The binder covers a patch of beta strands and neighboring loops, a mixed surface of aromatic, polar and charged side chains. The patch belongs to a carboxypeptidase regulatory-like domain-containing protein from Planctomycetota, and the sequence used here may be just one domain of it.

Target: MTAFDRVAVLVPLALLVGCGGEFQMAPVSGVVTLDGEPLANASLYFQPQRTGADPVVGPPSIGVTDEQGRYNLRAQSSDTGAVVGEHRVSISTFESRMVDPQNSDRVEIVSEERVPPRYRSPSELTYSVSRGGADDANFDLTSG

The starting binder is a 112-residue nanobody: EVQLVESGGGLVQAGGSLRLSCVASGIFIGNDALAWYRQPPGNERDWVATITPEETYYADSVKGRFTVSRDNAKNTLYLQMNSLEPEDTATYYCWDSRRLIWGQGTLVTVSS

Backbone model:
């Protein structure tokens, strides 16, 4: 009777996938738009927020959008996703570079900031990461 | 070639202070979120602090005692550690979010 040992019920495989040490991690991805257009090369920062009596605040997660505005969150090089729970989300497109490696005071703008201050730090954006994660963590930003 | 190199670890008595440095090469750290992690002996790597271009964040266990900062002119990330406790004993690593790279680590030992 092999059917009994379909205690493949042990297939809380989700637990195996969400392996995040002492924090519950879940995969998170989505799309960012600004005024209806995909926002490329935007950095997203998901900072876990303290909720309830839990004294431990997990690591932040980051994402960078591609040309279609898509991103995937990562917390560490070996881990994907974000800590389950509430997050404050900051988004920015600003990027600069050093012009002269011997004179670090010389910096050149590579990418202009296009995201309004209300979506940067301190951001008004929040997101609640569920145990199952999300592939639709979308942010539809507006410039005005 | 992109590298992160930590330094400044050592042996210190409880209540003391240390400043760790992480010198970056091959990237300009001013654009990246950078973090400090630590791995206590026999344990997993724990998040300590993060600095973004706009903000800093701290684990509760170090808040008020540790300060993360950077000097973009020197392409260097710092961790100032004050009021050290034996529980702060660990190998400390810096991490760059854009390149997903780690430094080699620097050992901090806090004796009672």
């Amino acid at each position: 009777m092999t059917a009994f040992d379909r205690v493949a019920v042990l297939v809380p495989l989700a637990l195996l996938v969400g392996c995040g040490g002492e924090f519950q991690m879940a995969p998170v991805s989505g799309v960012v738009t600004l005024d209806g257009e995909p926002l490329a090369n935007a950095s997203l920062y998901f900072q876990p927020q303290r909720t309830g009596a839990d004294p431990v605040v997990g690591p932040p997660s980051i994402g960078v959008t591609d040309e279609q505005g898509r991103y995937n969150l990562r917390a560490q090089s070996s881990d994907t996703g974000a800590v389950v729970g509430e997050h404050r989300v900051s988004i920015s497109t600003f990027e600069s570079r050093m012009v002269d490696p011997q004179n670090s005071d010389r910096v050149e703008i590579v990418s202009e900031e296009r995201v309004p201050p209300r979506y940067r730090s301190p951001s008004e954006l929040t997101y609640s990461v569920s145990r199952g994660g999300a592939d639709d963590a979308n942010f539809d930003l507006t410039s005005g | 070639e992109v590298q992160l190199v930590e330094s400044g670890g050592g042996l210190v008595q409880a209540g003391g202070s240390l400043r760790l440095s992480c010198v970056a090469s091959g990237i300009f750290i001013g654009n990246d979120a950078l973090a400090w992690y630590r791995q206590p002996p026999g344990n997993e790597r724990d998040w300590v602090a993060t600095i973004t271009p706009e903000e800093t964040y701290y684990a509760d266990s170090v808040k008020g005692r540790f300060t993360v900062s950077r000097d973009n002119a020197k392409n260097t990330l710092y961790l100032q550690m004050n009021s050290l406790e034996p529980e702060d004993t660990a190998t400390y690593y810096c991490w760059d979010s854009r390149r997903l790279i780690w430094g080699q680590g620097t050992l901090v030992t806090v004796s009672s």

Residues are numbered sequentially along each chain, not by an antibody scheme. Every structure and binding effect here is computed rather than measured, and could be mistaken. Each candidate is an edit to the best design so far, which I call the parent.

We begin in the binder's CDR3 with Arg98Met. The arginine only grazes the target's Ser43 and Glu95. For the binder carrying Arg98Met, predicted association with the target is strongly disfavored relative to the parent. The model cannot settle on a bound arrangement. Methionine keeps much of the length but drops the charge, so attraction to Glu95 may matter more than the light contact suggests.

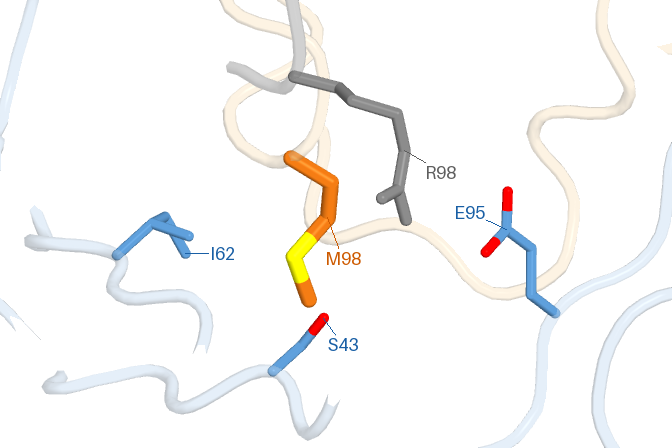
Arg98Met near the target's Ser43, Ile62 and Glu95, with the old side chain in gray, the new one in orange and target residues in blue. Only one of the repeated predictions is pictured each time, with dashes for its possible hydrogen bonds; some don't hold up in repeat predictions, and the text doesn't count them.

Asn31Ser changes CDR1, where the asparagine rests against the target's Glu95 and Ser96 and hydrogen bonds to Ser96, backbone included. With this edit, the binder is predicted to bind less strongly. No reliable placement emerges. Serine is polar too, but may be too short to make the same bonds.

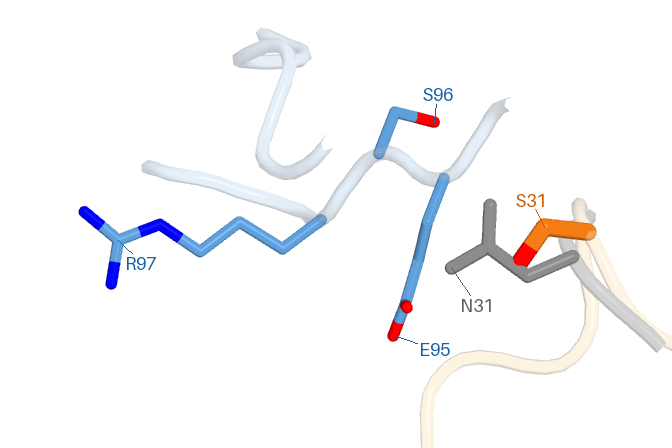
Asn31Ser overlaid on the parent's pose, with the target's Glu95, Ser96 and Arg97.

Asn31Phe puts an aromatic ring in place of that same Ser96-bonding amide. One would expect this variant to bind more weakly than the parent. Its position on the target is uncertain, but a phenylalanine side chain cannot hydrogen bond as the amide does, and extra hydrophobic surface does not seem to compensate.

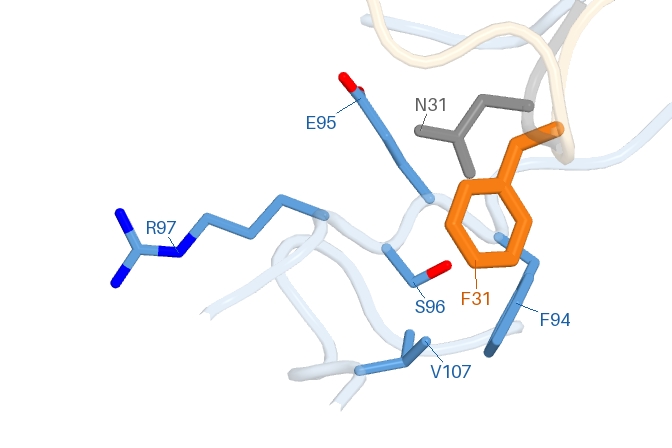
Asn31Phe overlaid on the parent's pose, with the target's Phe94, Glu95, Ser96, Arg97 and Val107.

Asn31Lys offers a long, positive side chain at this spot beside the target's Glu95 and Ser96. Here's my read on the prediction: probably a large loss in affinity. Again there is no trustworthy complex to inspect. With serine, phenylalanine and lysine all falling short, I infer that the site suits asparagine's particular size and hydrogen bonding pattern.

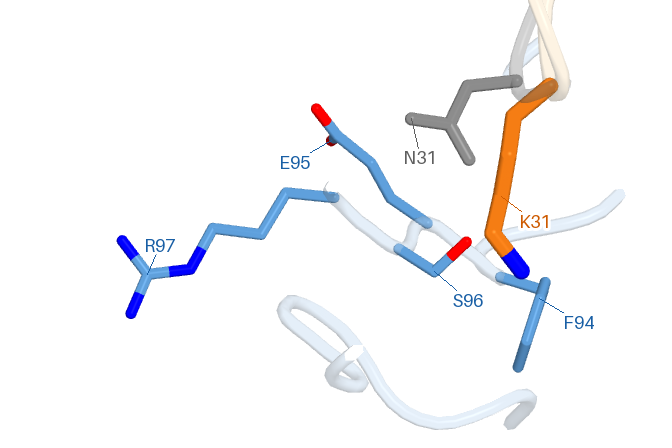
Asn31Lys overlaid on the parent's pose, with the target's Phe94, Glu95, Ser96 and Arg97.

Next door in CDR1, Asp32Arg reverses the charge of a residue with no steady target contact. Computed association is disfavored relative to the parent. The variant finds no convincing fit, and the contacts don't explain why. Perhaps the aspartate helps shape its own loop.

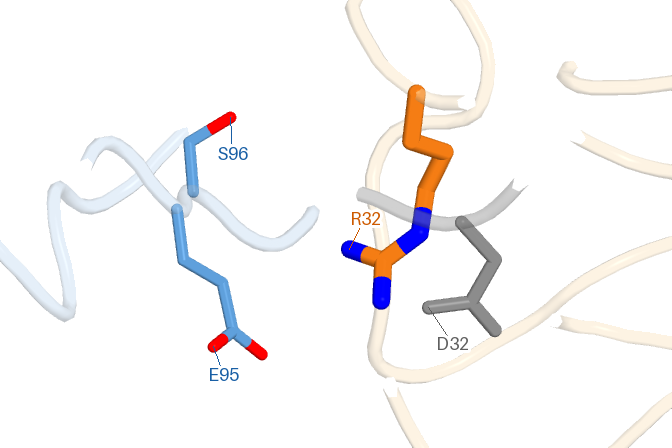
Asp32Arg near the target's Glu95 and Ser96.

Thr50Val, in CDR2, swaps a hydroxyl for a methyl on a side chain that leans against the target's Pro60. Edited this way, the binder is predicted to bind far less strongly. The model no longer places it with confidence. Since the two residues have nearly the same shape, the hydroxyl may be doing something that the proline contact does not reveal.

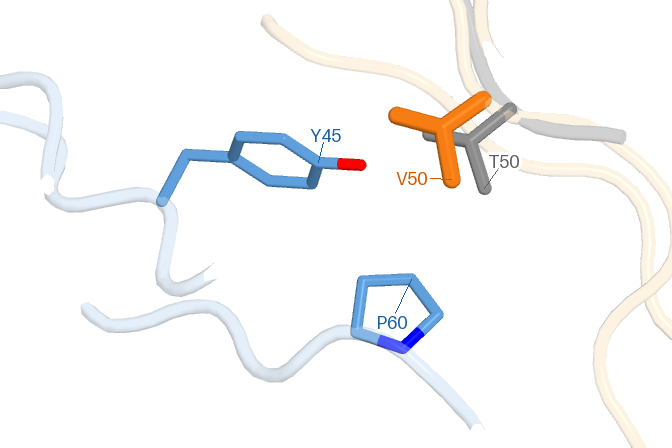
Thr50Val near the target's Tyr45 and Pro60.

Glu55Asp shortens a CDR2 side chain that touches and hydrogen bonds to the target's Ser121. One would expect this variant to hold the target more weakly than the parent does. Its bound geometry is unresolved. The charge is unchanged, which suggests that the carboxylate needs glutamate's reach.

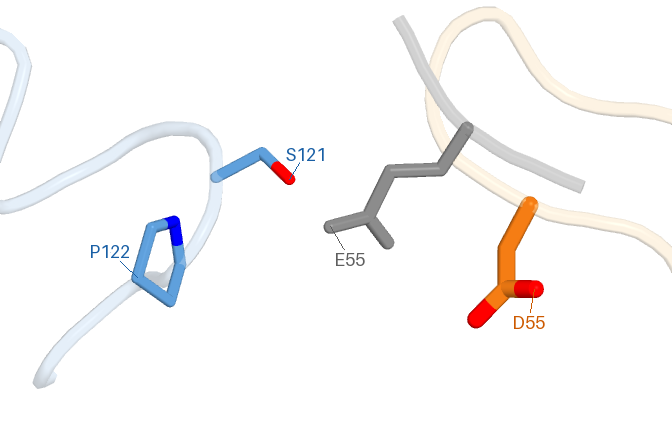
Glu55Asp near the target's Ser121 and Pro122.

Back in CDR1, Phe28Ser removes a ring that lies across the target's Ser96, Arg97, Met98 and Val107. My read on the modelling: probably a loss in affinity. No dependable binding mode comes out, and a small polar serine is unlikely to cover that partly hydrophobic patch as the ring does.

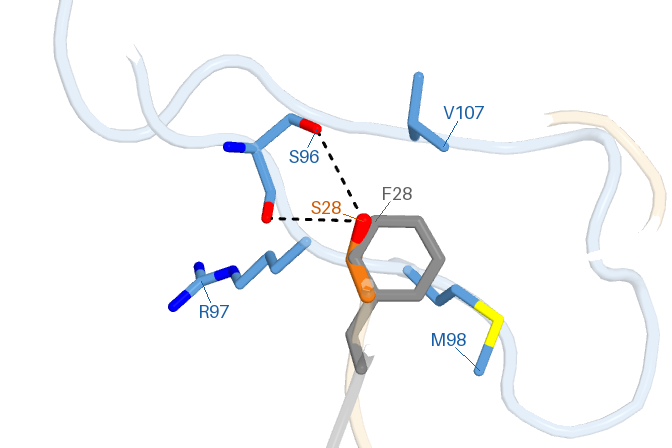
Phe28Ser near the target's Ser96, Arg97, Met98 and Val107.

Trp95Ile trims a CDR3 residue that sits against the target's Ala75 and Gln76. For the binder carrying it, predicted association is on par with the parent. Isoleucine keeps the Gln76 contact and gives up Ala75. Elsewhere, the binder's Ser97 gains a hydrogen bond to Gln76, its Asn75 meets the target's Ser104, and its Arg98 meets the target's Val64. These gains may offset the smaller side chain. With no clear advantage, the tryptophan stays.

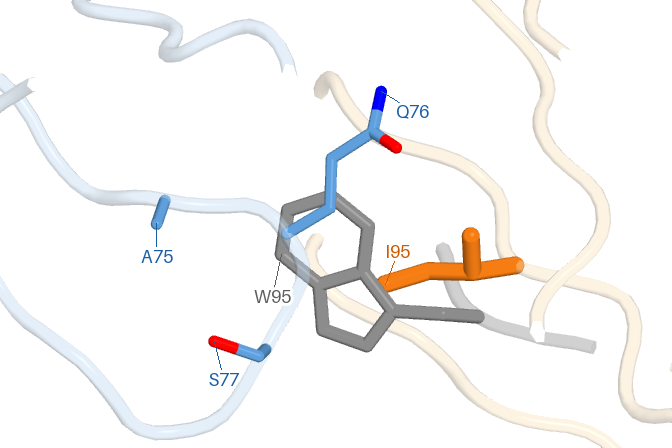
Trp95Ile near the target's Ala75, Gln76 and Ser77.

Glu55Thr replaces the binder's acidic partner for the target's Ser121 with a short, neutral, branched residue. This edit is predicted to make the nanobody bind much less strongly. The model gives no firm picture of the complex. Aspartate gives up reach and threonine gives up both reach and charge, so both properties plausibly contribute.

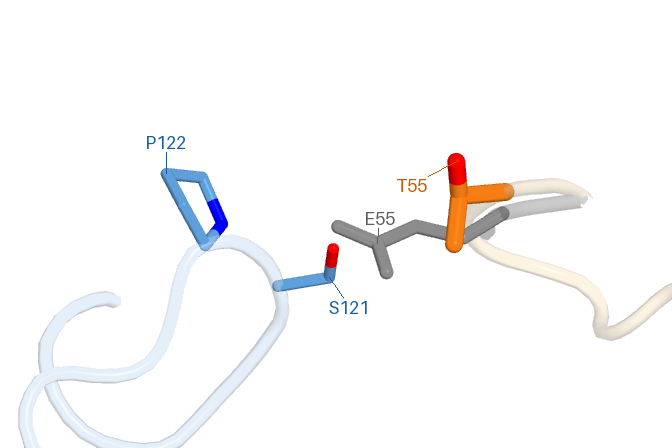
Glu55Thr overlaid on the parent's pose, with the target's Ser121 and Pro122.

Thr52Tyr enlarges a CDR2 residue that touches the target's Tyr45. One would expect this variant to bind far more tightly than the starting design, and it becomes the parent. The new tyrosine keeps Tyr45 and extends to Gln47, adding both close contact and a hydrogen bond. A ring with a polar tip seems well suited to these aromatic and amide neighbors.

The rest of the interface shifts too. The binder's Trp47 picks up the target's Val57, and its Tyr57 hydrogen bonds to Gln49. In CDR1, Phe28 lets go of the target's Met98, while Asn31 trades its Glu95 contact and its bond to the Ser96 backbone for contact with Phe94.

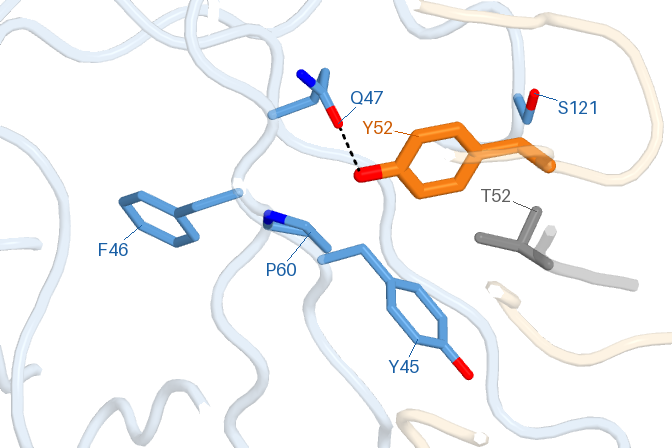
Thr52Tyr near the target's Tyr45, Phe46, Gln47, Pro60 and Ser121.

Tyr52Trp puts a larger ring system where the parent's tyrosine meets the target's Tyr45 and bonds to Gln47. Here's my read on the computed result: probably a loss in affinity. Tryptophan keeps those interactions and even adds the target's Ser90, so the contacts alone don't explain the drop. Its bulk or bonding angle may fit less comfortably.

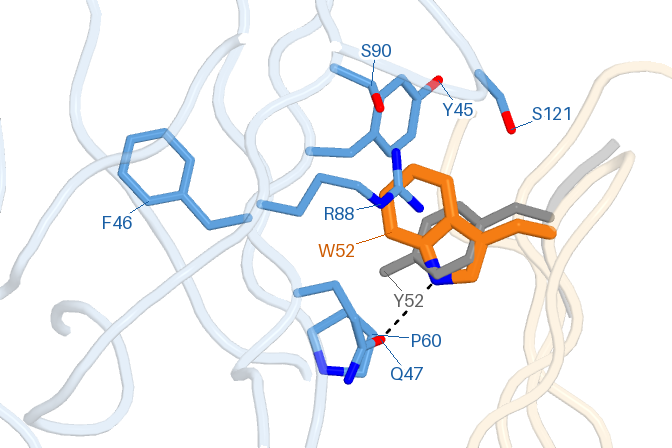
Tyr52Trp near the target's Tyr45, Phe46, Gln47, Pro60, Arg88, Ser90 and Ser121.

Glu54Arg flips the charge of a CDR2 residue lying against the target's Ser121 and Pro122. Modelled association is about level with the parent, which keeps its glutamate. The arginine only brushes those residues, while the binder's Trp47 gains contact with the target's Pro60 and its Arg98 forms a salt bridge with Glu95. Charge at position 54 appears to matter little, or these changes balance out.

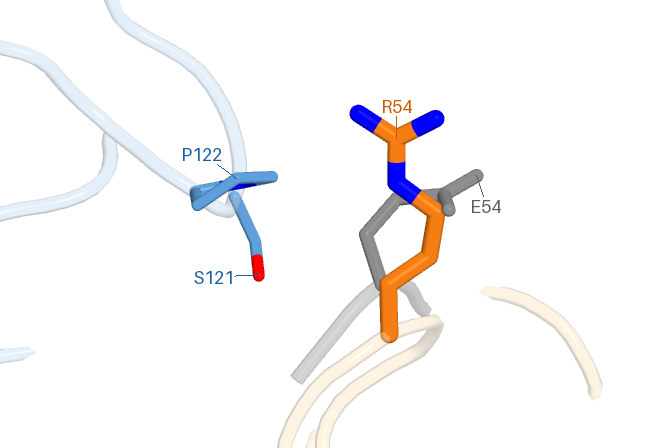
Glu54Arg near the target's Ser121 and Pro122.

Ser97Glu lengthens and charges a CDR3 residue that, in the current parent, touches the target's Tyr45. With this edit, the binder is predicted to bind far less strongly. No credible docked structure results. The likely trouble is fitting a larger side chain, and partly burying its charge, beside an aromatic ring.

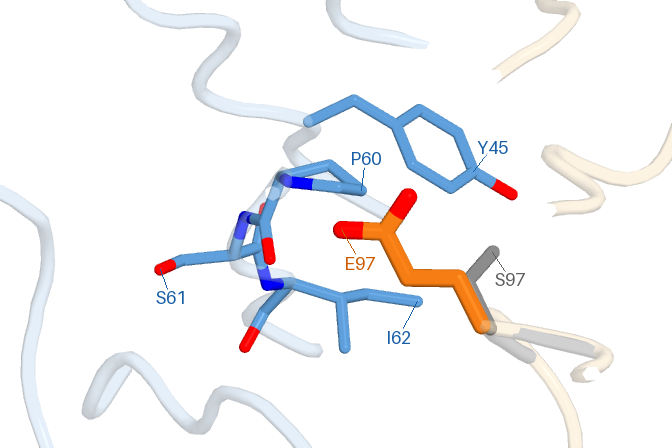
Ser97Glu overlaid on the parent's pose, with the target's Tyr45, Pro60, Ser61 and Ile62.

Tyr52Asn puts a small amide in place of the ring that spans the target's Tyr45 and Gln47. One would expect this variant to bind more weakly than the parent. Asparagine keeps Tyr45, hydrogen bonds to the target's Ser90 and, through its own backbone, to Ser121, but loses Gln47. New contacts from the binder's Trp47 to Pro60 and Thr50 to Tyr45 do not make up the difference. Threonine and asparagine miss Gln47, while tryptophan reaches it with extra bulk, so tyrosine looks like the best match in size.

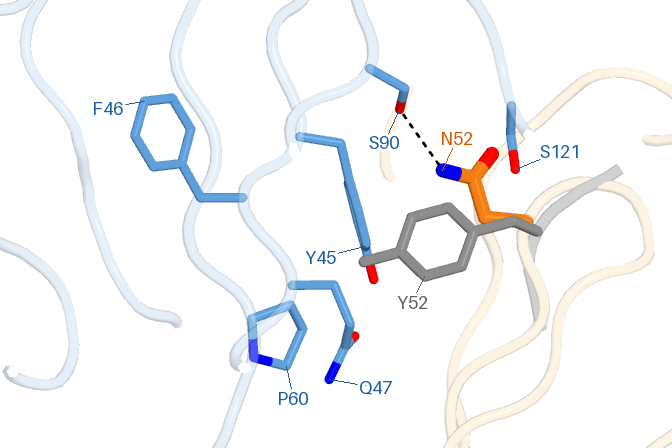
Tyr52Asn near the target's Tyr45, Phe46, Gln47, Pro60, Ser90 and Ser121.

Leu100Asp makes a hydrophobic CDR3 residue acidic, right where it touches the target's Arg74. My read on the prediction: probably a gain in affinity, so this edit joins Thr52Tyr in the parent. Aspartate keeps the Arg74 contact and adds a hydrogen bond to the backbone of the target's Ser77. Nearby, the binder's Trp95 gains contact with Ala75, its Arg98 meets Ile62, and its Ser97 backbone bonds to Arg74. A carboxylate probably suits this polar, positive spot better than leucine, although no salt bridge to Arg74 appears.

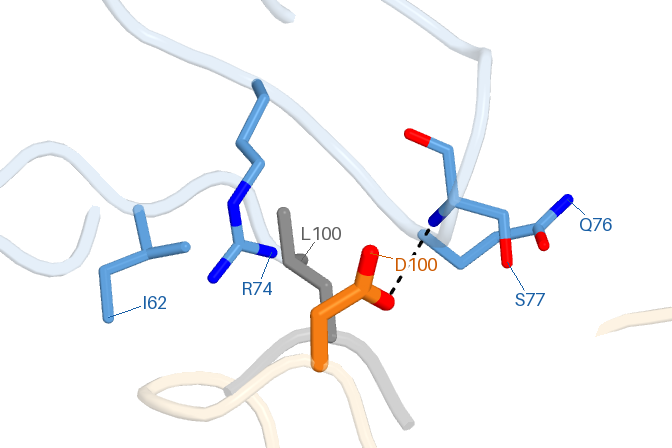
Leu100Asp near the target's Ile62, Arg74, Gln76 and Ser77.

Thr50Tyr brings a large ring to the CDR2 position resting on the target's Pro60. For the binder carrying it, predicted association is strongly disfavored relative to the parent. The ring reaches Tyr45 and Gln47 as well as Pro60, but the binder's Tyr52 loses both its contact and its hydrogen bond with Gln47, and its Glu54 leaves Ser121. Gains elsewhere, including a Tyr52 backbone bond to Ser121, do not rescue it. The two tyrosines seem to compete for space. Given the valine result, position 50 may need to be both small and polar.

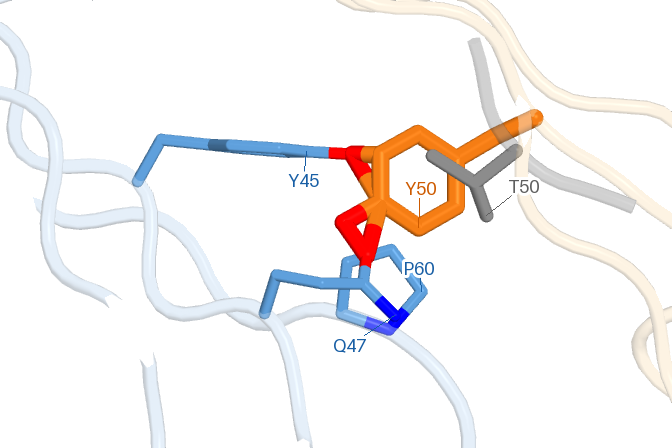
Thr50Tyr near the target's Tyr45, Gln47 and Pro60.

The best design overall carries Thr52Tyr and Leu100Asp. It is predicted to bind far better than the starting nanobody, with a confidently modelled interface.

Final sequence: EVQLVESGGGLVQAGGSLRLSCVASGIFIGNDALAWYRQPPGNERDWVATIYPEETYYADSVKGRFTVSRDNAKNTLYLQMNSLEPEDTATYYCWDSRRDIWGQGTLVTVSS

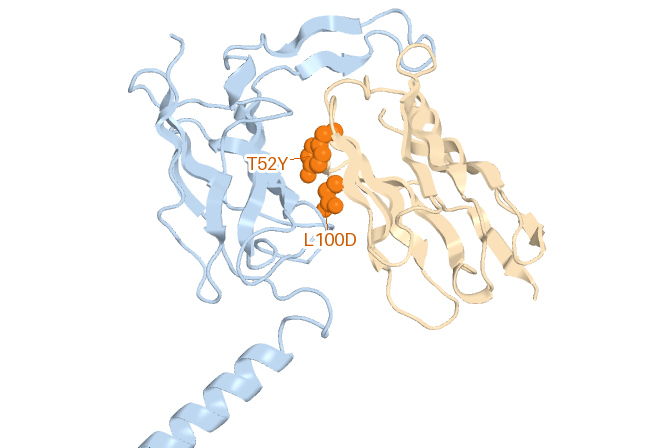
The final complex, with the target in pale blue, the binder in pale orange and the side chains that differ from the start as orange spheres.

So what does this target want? Above all, the predictions favor a tyrosine at binder position 52, covering the target's Tyr45 and hydrogen bonding to Gln47, with a small threonine at 50 against Pro60. They also favor glutamate at 55, long enough to bond to the target's Ser121 and, in the final model, to form a salt bridge with Arg88.

In CDR3, they favor a small serine at 97, an aspartate at 100 beside the target's Arg74 and Ser77, and an arginine at 98, which ends up pairing with Glu95 and hydrogen bonding to Asn41 and Ser43. In CDR1, Phe28, Asn31 and Asp32 beat their replacements, though only in the starting design. Of these, just Asn31 retains a steady contact in the final model, with the target's Phe94.

Binder positions 54 and 95 each tolerate the one substitution tried. The changes the predictions warn against are crowding Tyr52, removing the hydroxyl at 50, shortening Glu55, putting an acid at 97 and neutralizing Arg98. On this surface, a side chain that fits its polar partners and leaves room for its neighbors tends to fare better in the models than one that simply touches more of the target.